The target is a PemK-like protein from Bifidobacteriaceae. Its binding site is a surface where a helix lies beside several strands, with loops at the edges. The binder is an 88-residue helical minibinder.

Target sequence: MANNHDIPELMPVPEQLHVFDVYRMQVRFDDDPTKSRNHYVAAIVIQADDDGGVAVKLTSNPTWHRAGDVQLPEYEHAGLIHLTTARCAQLVRFLRSDLQGFTGRLSRNDAIRVANAVGEVKPEEQVWL

Starting binder: MKKPVEIVSEFISENGDKLSEPLIELLDELKKDLESGDITEEDFQSYFKRLDKIKAKSSSSSKDIVKEVRSLLIKIYQIFLIIVFFND

Predicted starting complex, target first:
């Protein structure tokens, strides 16, 4: 029936990965790489043969503004349930095997917001998690 | 925002003395593909794959410039996605 909506509905990872798909995966902390927690991420590059790609970290509770942060007003389109910020300077390289599930794909407007923010981030502002 | 060809050209101009021959070839081909207007998703995937191969063969001292080229390629690809795949 209908979901409780306290957490996003998590679907199986699709056979074909697409840019701007939103996945769940563990992401390392930028200040302590020995620690990780589950985050939603938005894919910005899919590698050939759908083996993996690059994503940006999503958060619903940013404690301060970082370069490349952009709010996603249409987060519900992507299957997310809280107002979401894309941290476009925080890049995650992933393999298909890292992906725990799929919530949906960013709306066209939110995808444009992410793509523009990624393009405006300077290389020295980027952090690979 | 600058046009993709201009972004690549400026990168080559600013970093030319740090670029290895395989990176120069990759960037020159990318620039030509962008100028032609015929660049495809498959071309970008090929460029990312070539960059991974170049990184695997590179010395530790040259890996910083490879990261900068990867960041450039990601940026150009995002502009391509906006123009080509999401522009109705």
């Amino acid at each position: 029936m209908a979901n409780n909506h306290d957490i996003p509905e998590l679907m199986p990872v699709p056979e074909q990965l697409h840019v701007f798909d939103v996945y769940r995966m563990q992401v390392r902390f930028d200040d302590d790489p020995t620690k990780s927690r589950n985050h939603y991420v938005a894919a910005i590059v899919i590698q050939a043969d759908d083996d993996g790609g690059v994503a940006v970290k999503l958060t619903s509770n940013p404690t301060w503004h970082r370069a490349g942060d952009v709010q996603l007003p249409e987060y519900e389109h992507a299957g997310l349930i809280h107002l979401t910020t894309a941290r476009c300077a925080q890049l995650v390289r992933f393999l298909r095997s890292d992906l725990q599930g799929f919530t949906g794909r960013l709306s066209r407007n939110d995808a444009i917001r992410v793509a523009n923010a990624v393009g405006e981030v300077k290389p020295e502002e980027q952090v690979w998690l | 925002m600058k046009k993709p060809v201009e972004i690549v050209s400026e990168f080559i101009s600013e970093n030319g003395d740090k670029l290895s021959e395989p990176l120069i070839e990759l960037l020159d081909e990318l620039k030509k593909d962008l100028e032609s207007g015929d660049i495809t998703e498959e071309d970008f995937q090929s460029y990312f794959k070539r960059l991974d191969k170049i990184k695997a063969k590179s010395s530790s001292s040259s890996k910083d410039i490879v990261k900068e080229v990867r960041s450039l390629l990601i940026k150009i690809y995002q502009i391509f996605l906006i123009i080509v795949f999401f522009n109705d």

The structures and the effects of each replacement are computed, and none comes from experiment.

At the start, binder helix 4 runs from the target's W128 to its F20 and R108, while helix 3 meets target residues V45, A48 and R93.

Round 1 makes R70→H and D88→N in the binder. R70 packs on the target's W128, close to the like charge of R93, and D88 grazes the target's R108. With these replacements, predicted affinity climbs sharply. H70 keeps the W128 contact, and N88 has no steady partner. Relief of charge repulsion is a plausible reason, though the edits are not tested apart. This becomes the current lead.

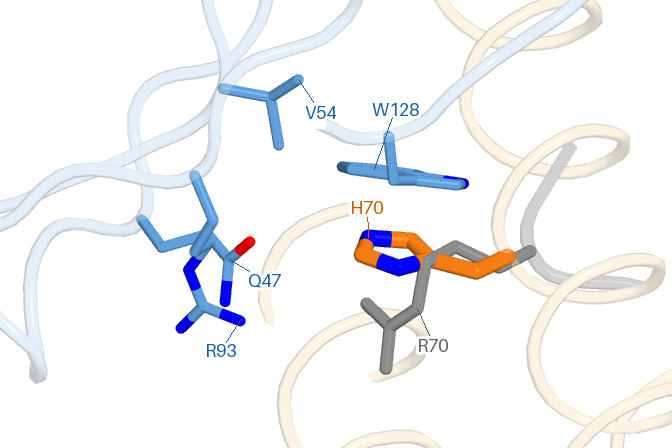
R70→H, with the old side chain gray, the new one orange, and target residues Q47, V54, R93 and W128 blue. Here and below, any dashes link polar atoms that lie close in one sampled model; the text follows the consensus of the predictions, so the two can differ.

Round 2 tries K75→E and F86→Y. K75 rests on the target's G119 and hydrogen-bonds to its V121 backbone, while F86 brushes target R108 and I112. The model says the pair greatly weakens the interface. No reliable pose emerges. Glutamate cannot donate lysine's hydrogen bond, but the cause is uncertain.

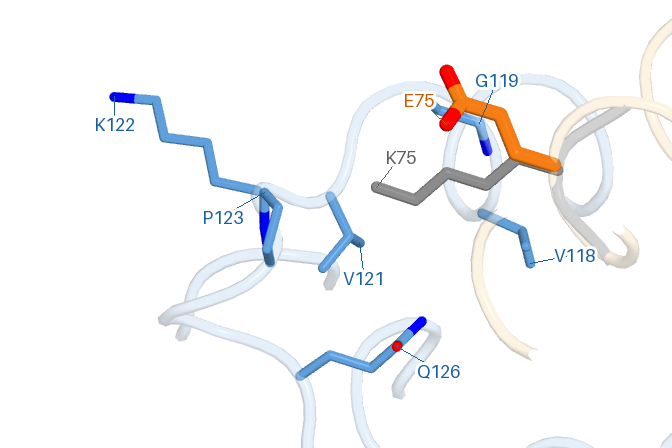
K75→E laid onto the earlier pose, near target G119, V121 and P123.

Round 3 combines F48→S, H70→L and K75→L. The old residues contact the target's V45 and Q47, its W128, and its G119 and V121, respectively. Once these are made, the binder is expected to grip far more loosely than the current lead. The model cannot place it convincingly, perhaps because so many anchors change together.

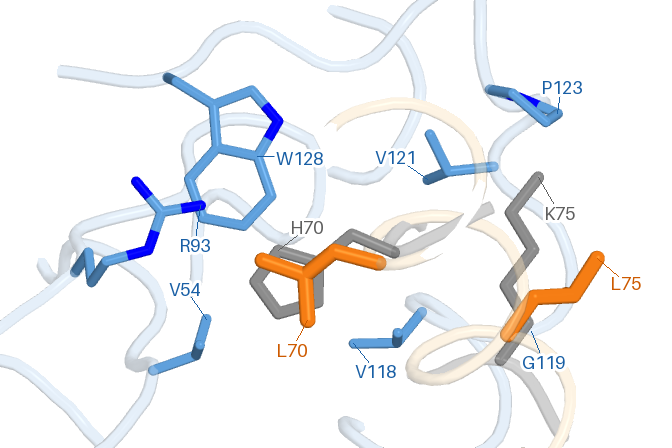
K75→L and H70→L near target G119, V121 and W128.

Round 4 pairs F48→N with F85→L. F48 lies against target V45 and Q47, and F85 against target F20, with its backbone bonded to R108. Predicted affinity falls steeply. There is no trustworthy pose to show which replacement matters.

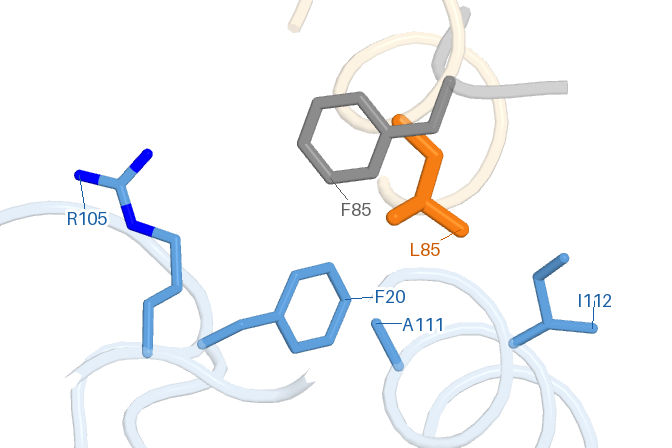
F85→L beside target F20, A111 and I112.

Round 5 makes V5→A, away from the interface, and Q78→M. Q78 hydrogen-bonds to the target's I44 backbone and packs on its A115 and V118. The model leaves the interface about as strong as before. M78 packs against all three, so nonpolar contact may make up for the lost bond. The current lead stays.

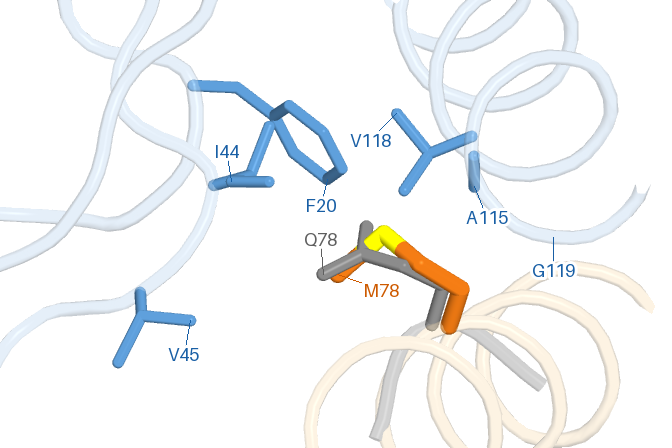
Q78→M among target I44, A115 and V118.

Round 6 tries Q78→M with I82→A, shortening a side chain that covers the target's A115 and N116. The binder should grip about as tightly as the current lead, which remains in place. M78 now also reaches target F20, possibly offsetting the scant contact made by A82.

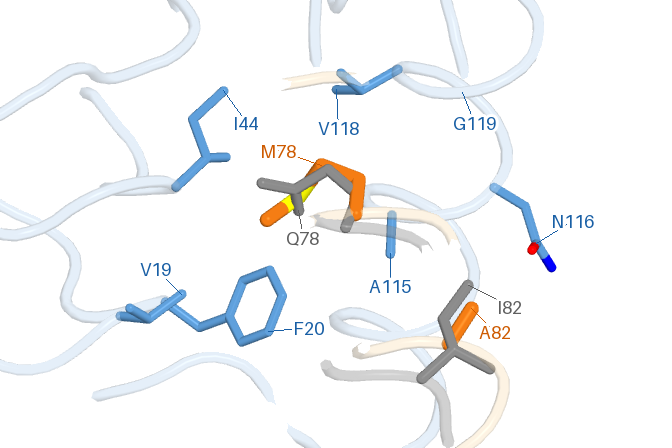
Q78→M and I82→A near target F20, I44, A115 and N116.

Round 7 makes I12→M and D28→S in binder helices 1 and 2, where neither has a steady target contact. Predicted affinity drops. The new residues also stay clear of the target, so contacts do not explain the loss.

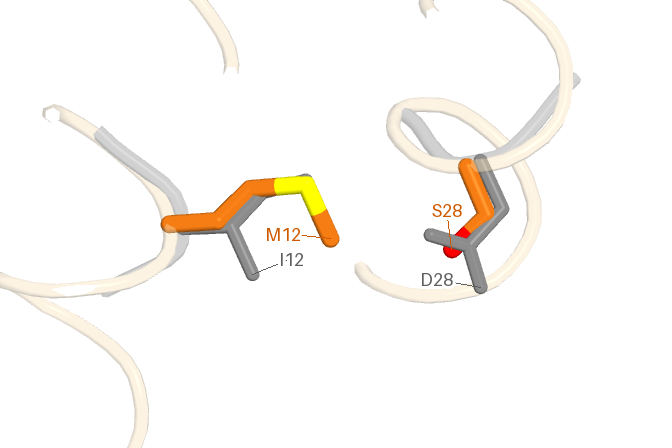
I12→M and D28→S, with no target residue close enough to draw.

Round 8 introduces K75→W and F85→Y, at residues that meet the target's G119 and V121, and its F20 and R108. The model reports a much weaker interface. It finds no dependable pose; the extra bulk at either position may be hard to accommodate.

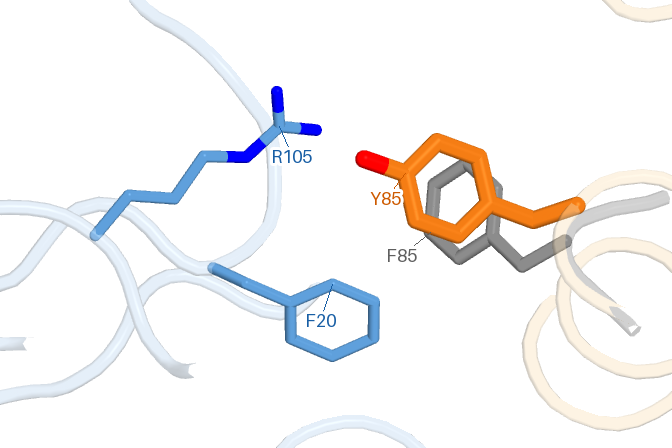
F85→Y laid onto the earlier pose, near target F20 and R105.

Round 9 joins Q78→M, by the target's I44, A115 and V118, with F85→L, by its F20 and R108. The binder is predicted to grip more tightly than the current lead. M78 packs as in round 5, while L85 keeps the old contacts and adds target A111 and I112. Branched leucine may fit this nonpolar corner better than a flat ring, although round 4 shows that it is no guarantee. Both replacements carry forward.

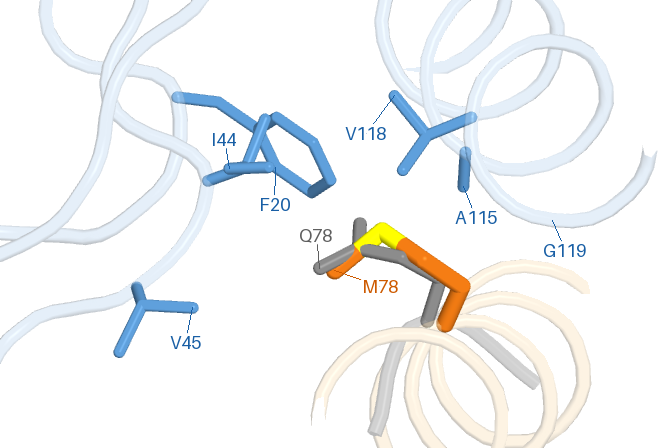
Q78→M against target I44, A115 and V118.

Round 10 makes F48→N and I82→A, at residues packed on the target's V45 and on its A115 and N116. Computed affinity declines. Both smaller side chains only skim those partners, and thinning both patches together may be too costly.

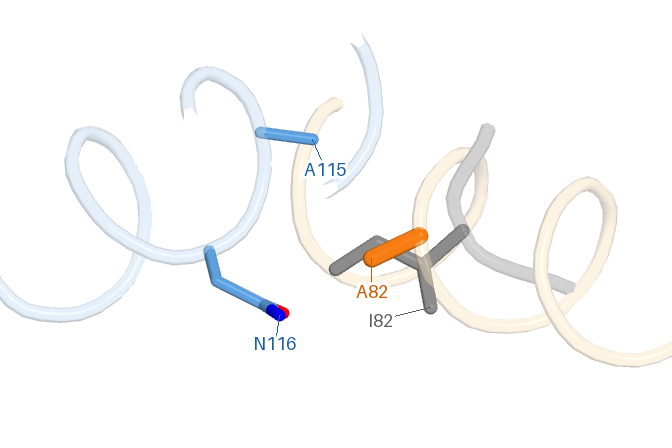
I82→A opposite target A115 and N116.

Round 11 brings E25→D, F48→N, I79→Q and F86→K. E25 and I79 have no steady partners, F48 sits on target V45, and the F86 backbone bonds to target R108. The model says the set strengthens the interface. K86 packs on the target's I112, presumably through its aliphatic stem, while N48 makes only light contact. Binder S71, I74 and K75 gain contacts with target W128, V54 and V121, respectively. Helix 4 may be better seated, though no single edit can be credited. All four enter the current lead.

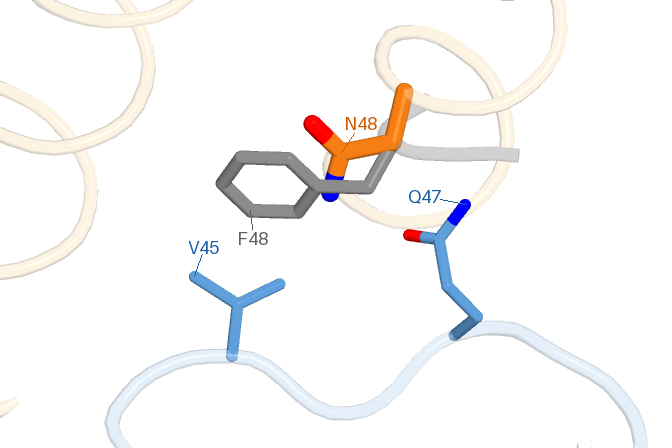
F48→N beside target V45 and Q47.

Round 12 makes K55→R, K67→A and L72→H. Of the old residues, only K67 steadily touches the target, at W128. The expected grip is tighter than the current lead's. R55 packs on the target's R93, A67 keeps only a glancing contact, and H72 has none. Arginines can stack despite their like charges, which may help here, even as binder D52 loses its salt bridge to R93. The three are kept.

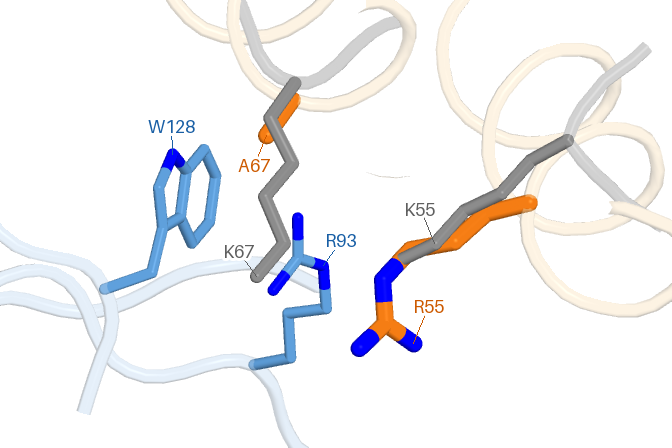
K67→A and K55→R near target R93 and W128.

Round 13 tries Q45→Y, K49→L, R55→Y and M78→Y. Q45 and K49 hold the target's Q47 and A48, and K49 forms salt bridges to its D49 and D51. R55 lies on target R93, and M78 on I44, A115 and V118. Predicted affinity plunges. All the new residues touch the target, but L49 gives up the salt bridges and binder L85 and K86 lose contacts. Lost charge pairing and crowding by the tyrosines could both contribute.

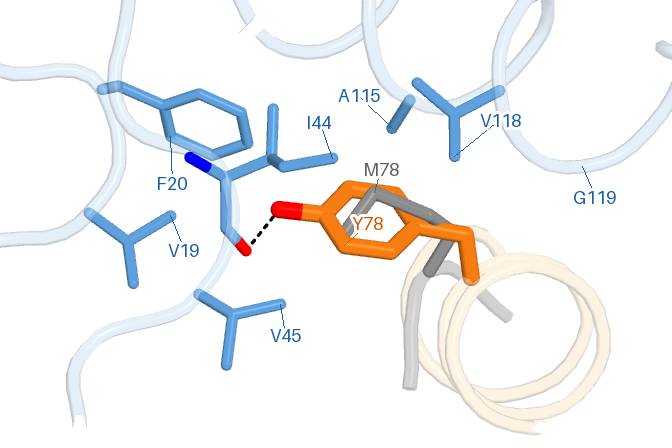
M78→Y among target F20, I44, A115 and V118.

Round 14 makes K63→A, S71→A and I82→A. K63 has no steady partner, S71 hydrogen-bonds to the target's Q126 and W128, and I82 covers its A115 and N116. In the model, the interface weakens. A71 and A82 hardly reach the target, suggesting a cost from losing the hydroxyl, the packing, or both.

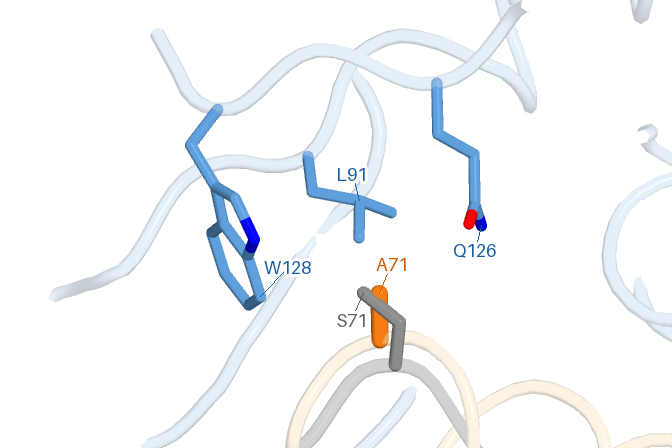
S71→A near target L91, Q126 and W128.

Round 15 combines Q45→N, S71→R and L81→T. The old residues meet the target's Q47 and A48, its Q126 and W128, and its F20, respectively. The binder is predicted to hold more loosely than the current lead. N45 and T81 keep those partners, whereas R71 packs on target L91, Q126 and W128 without serine's hydrogen bonds. As in round 14, their loss may matter.

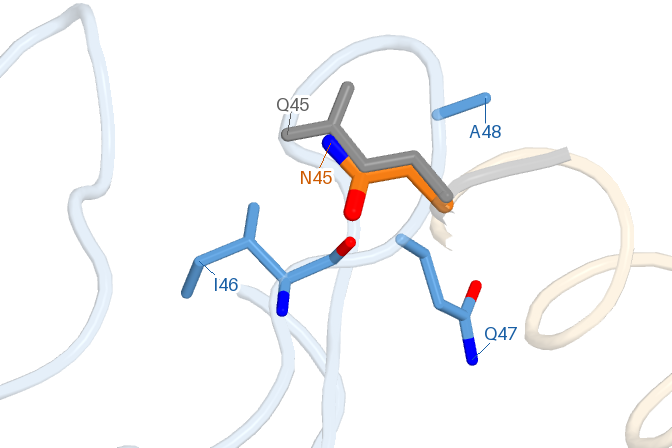
Q45→N beside target I46, Q47 and A48.

Round 16 makes K49→R, D52→S and K75→T. K49 pairs with the target's D49 and D51, D52 grazes its Q47, and K75 bonds to its V121 backbone. Predicted affinity is essentially preserved, and the current lead stays. R49 retains the salt bridges, S52 hydrogen-bonds to Q47, and T75 just brushes target G119. The K75 bond therefore seems dispensable, at least in this combination.

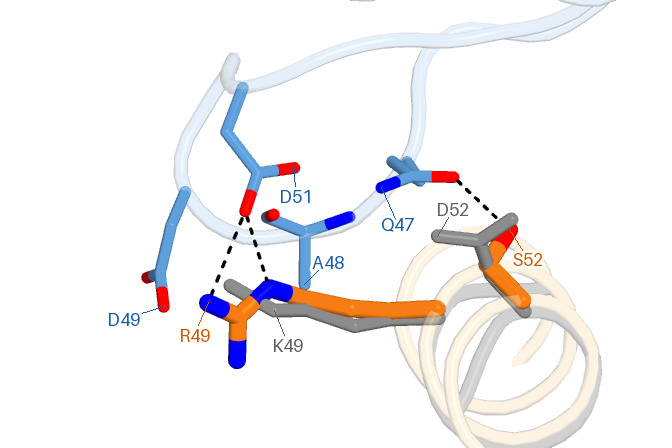
K49→R and D52→S near target Q47, A48, D49 and D51.

The best design is that of round 12, which accumulates the replacements of rounds 1, 9, 11 and 12. It has a confident modelled interface and is predicted to bind far better than the start.

Final binder: MKKPVEIVSEFISENGDKLSEPLIDLLDELKKDLESGDITEEDFQSYNKRLDKIRAKSSSSSKDIVAEVHSHLIKIYMQFLIIVLKNN

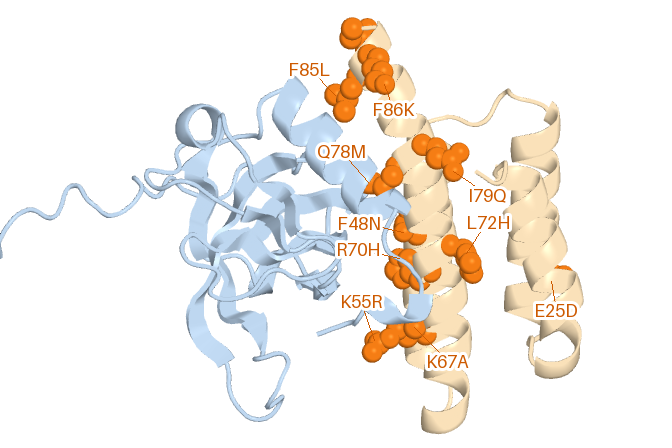
The final complex, with the target pale blue, the binder pale orange, and side chains changed from the start as orange spheres.

The predictions favor a mostly nonpolar face on binder helix 4. I74 lies on the target's V54 and W128, Y77 on its V19 and V45, and M78 on its I44, A115 and V118, though glutamine also serves at 78. Binder L81, I82 and L85 cover target F20 and the neighboring helix, with K86 reaching I112 and the backbone at 85 and 86 bonding to R108.

Around this core, the models favor histidine at binder position 70 against target W128, a small hydrogen-bonding residue at 71 for Q126 and W128, and lysine or arginine at 49 for D49 and D51. Beside the target's R93, positive charge depends on placement: the favored design has arginine at 55 but not at 70.

The choices to avoid, all inferred from combined replacements, are glutamate, leucine or tryptophan at binder position 75, tyrosine at 78 or 85, and loss of the charge at 49 or the hydroxyl at 71. Alanine at 82 never appears in a design predicted to improve.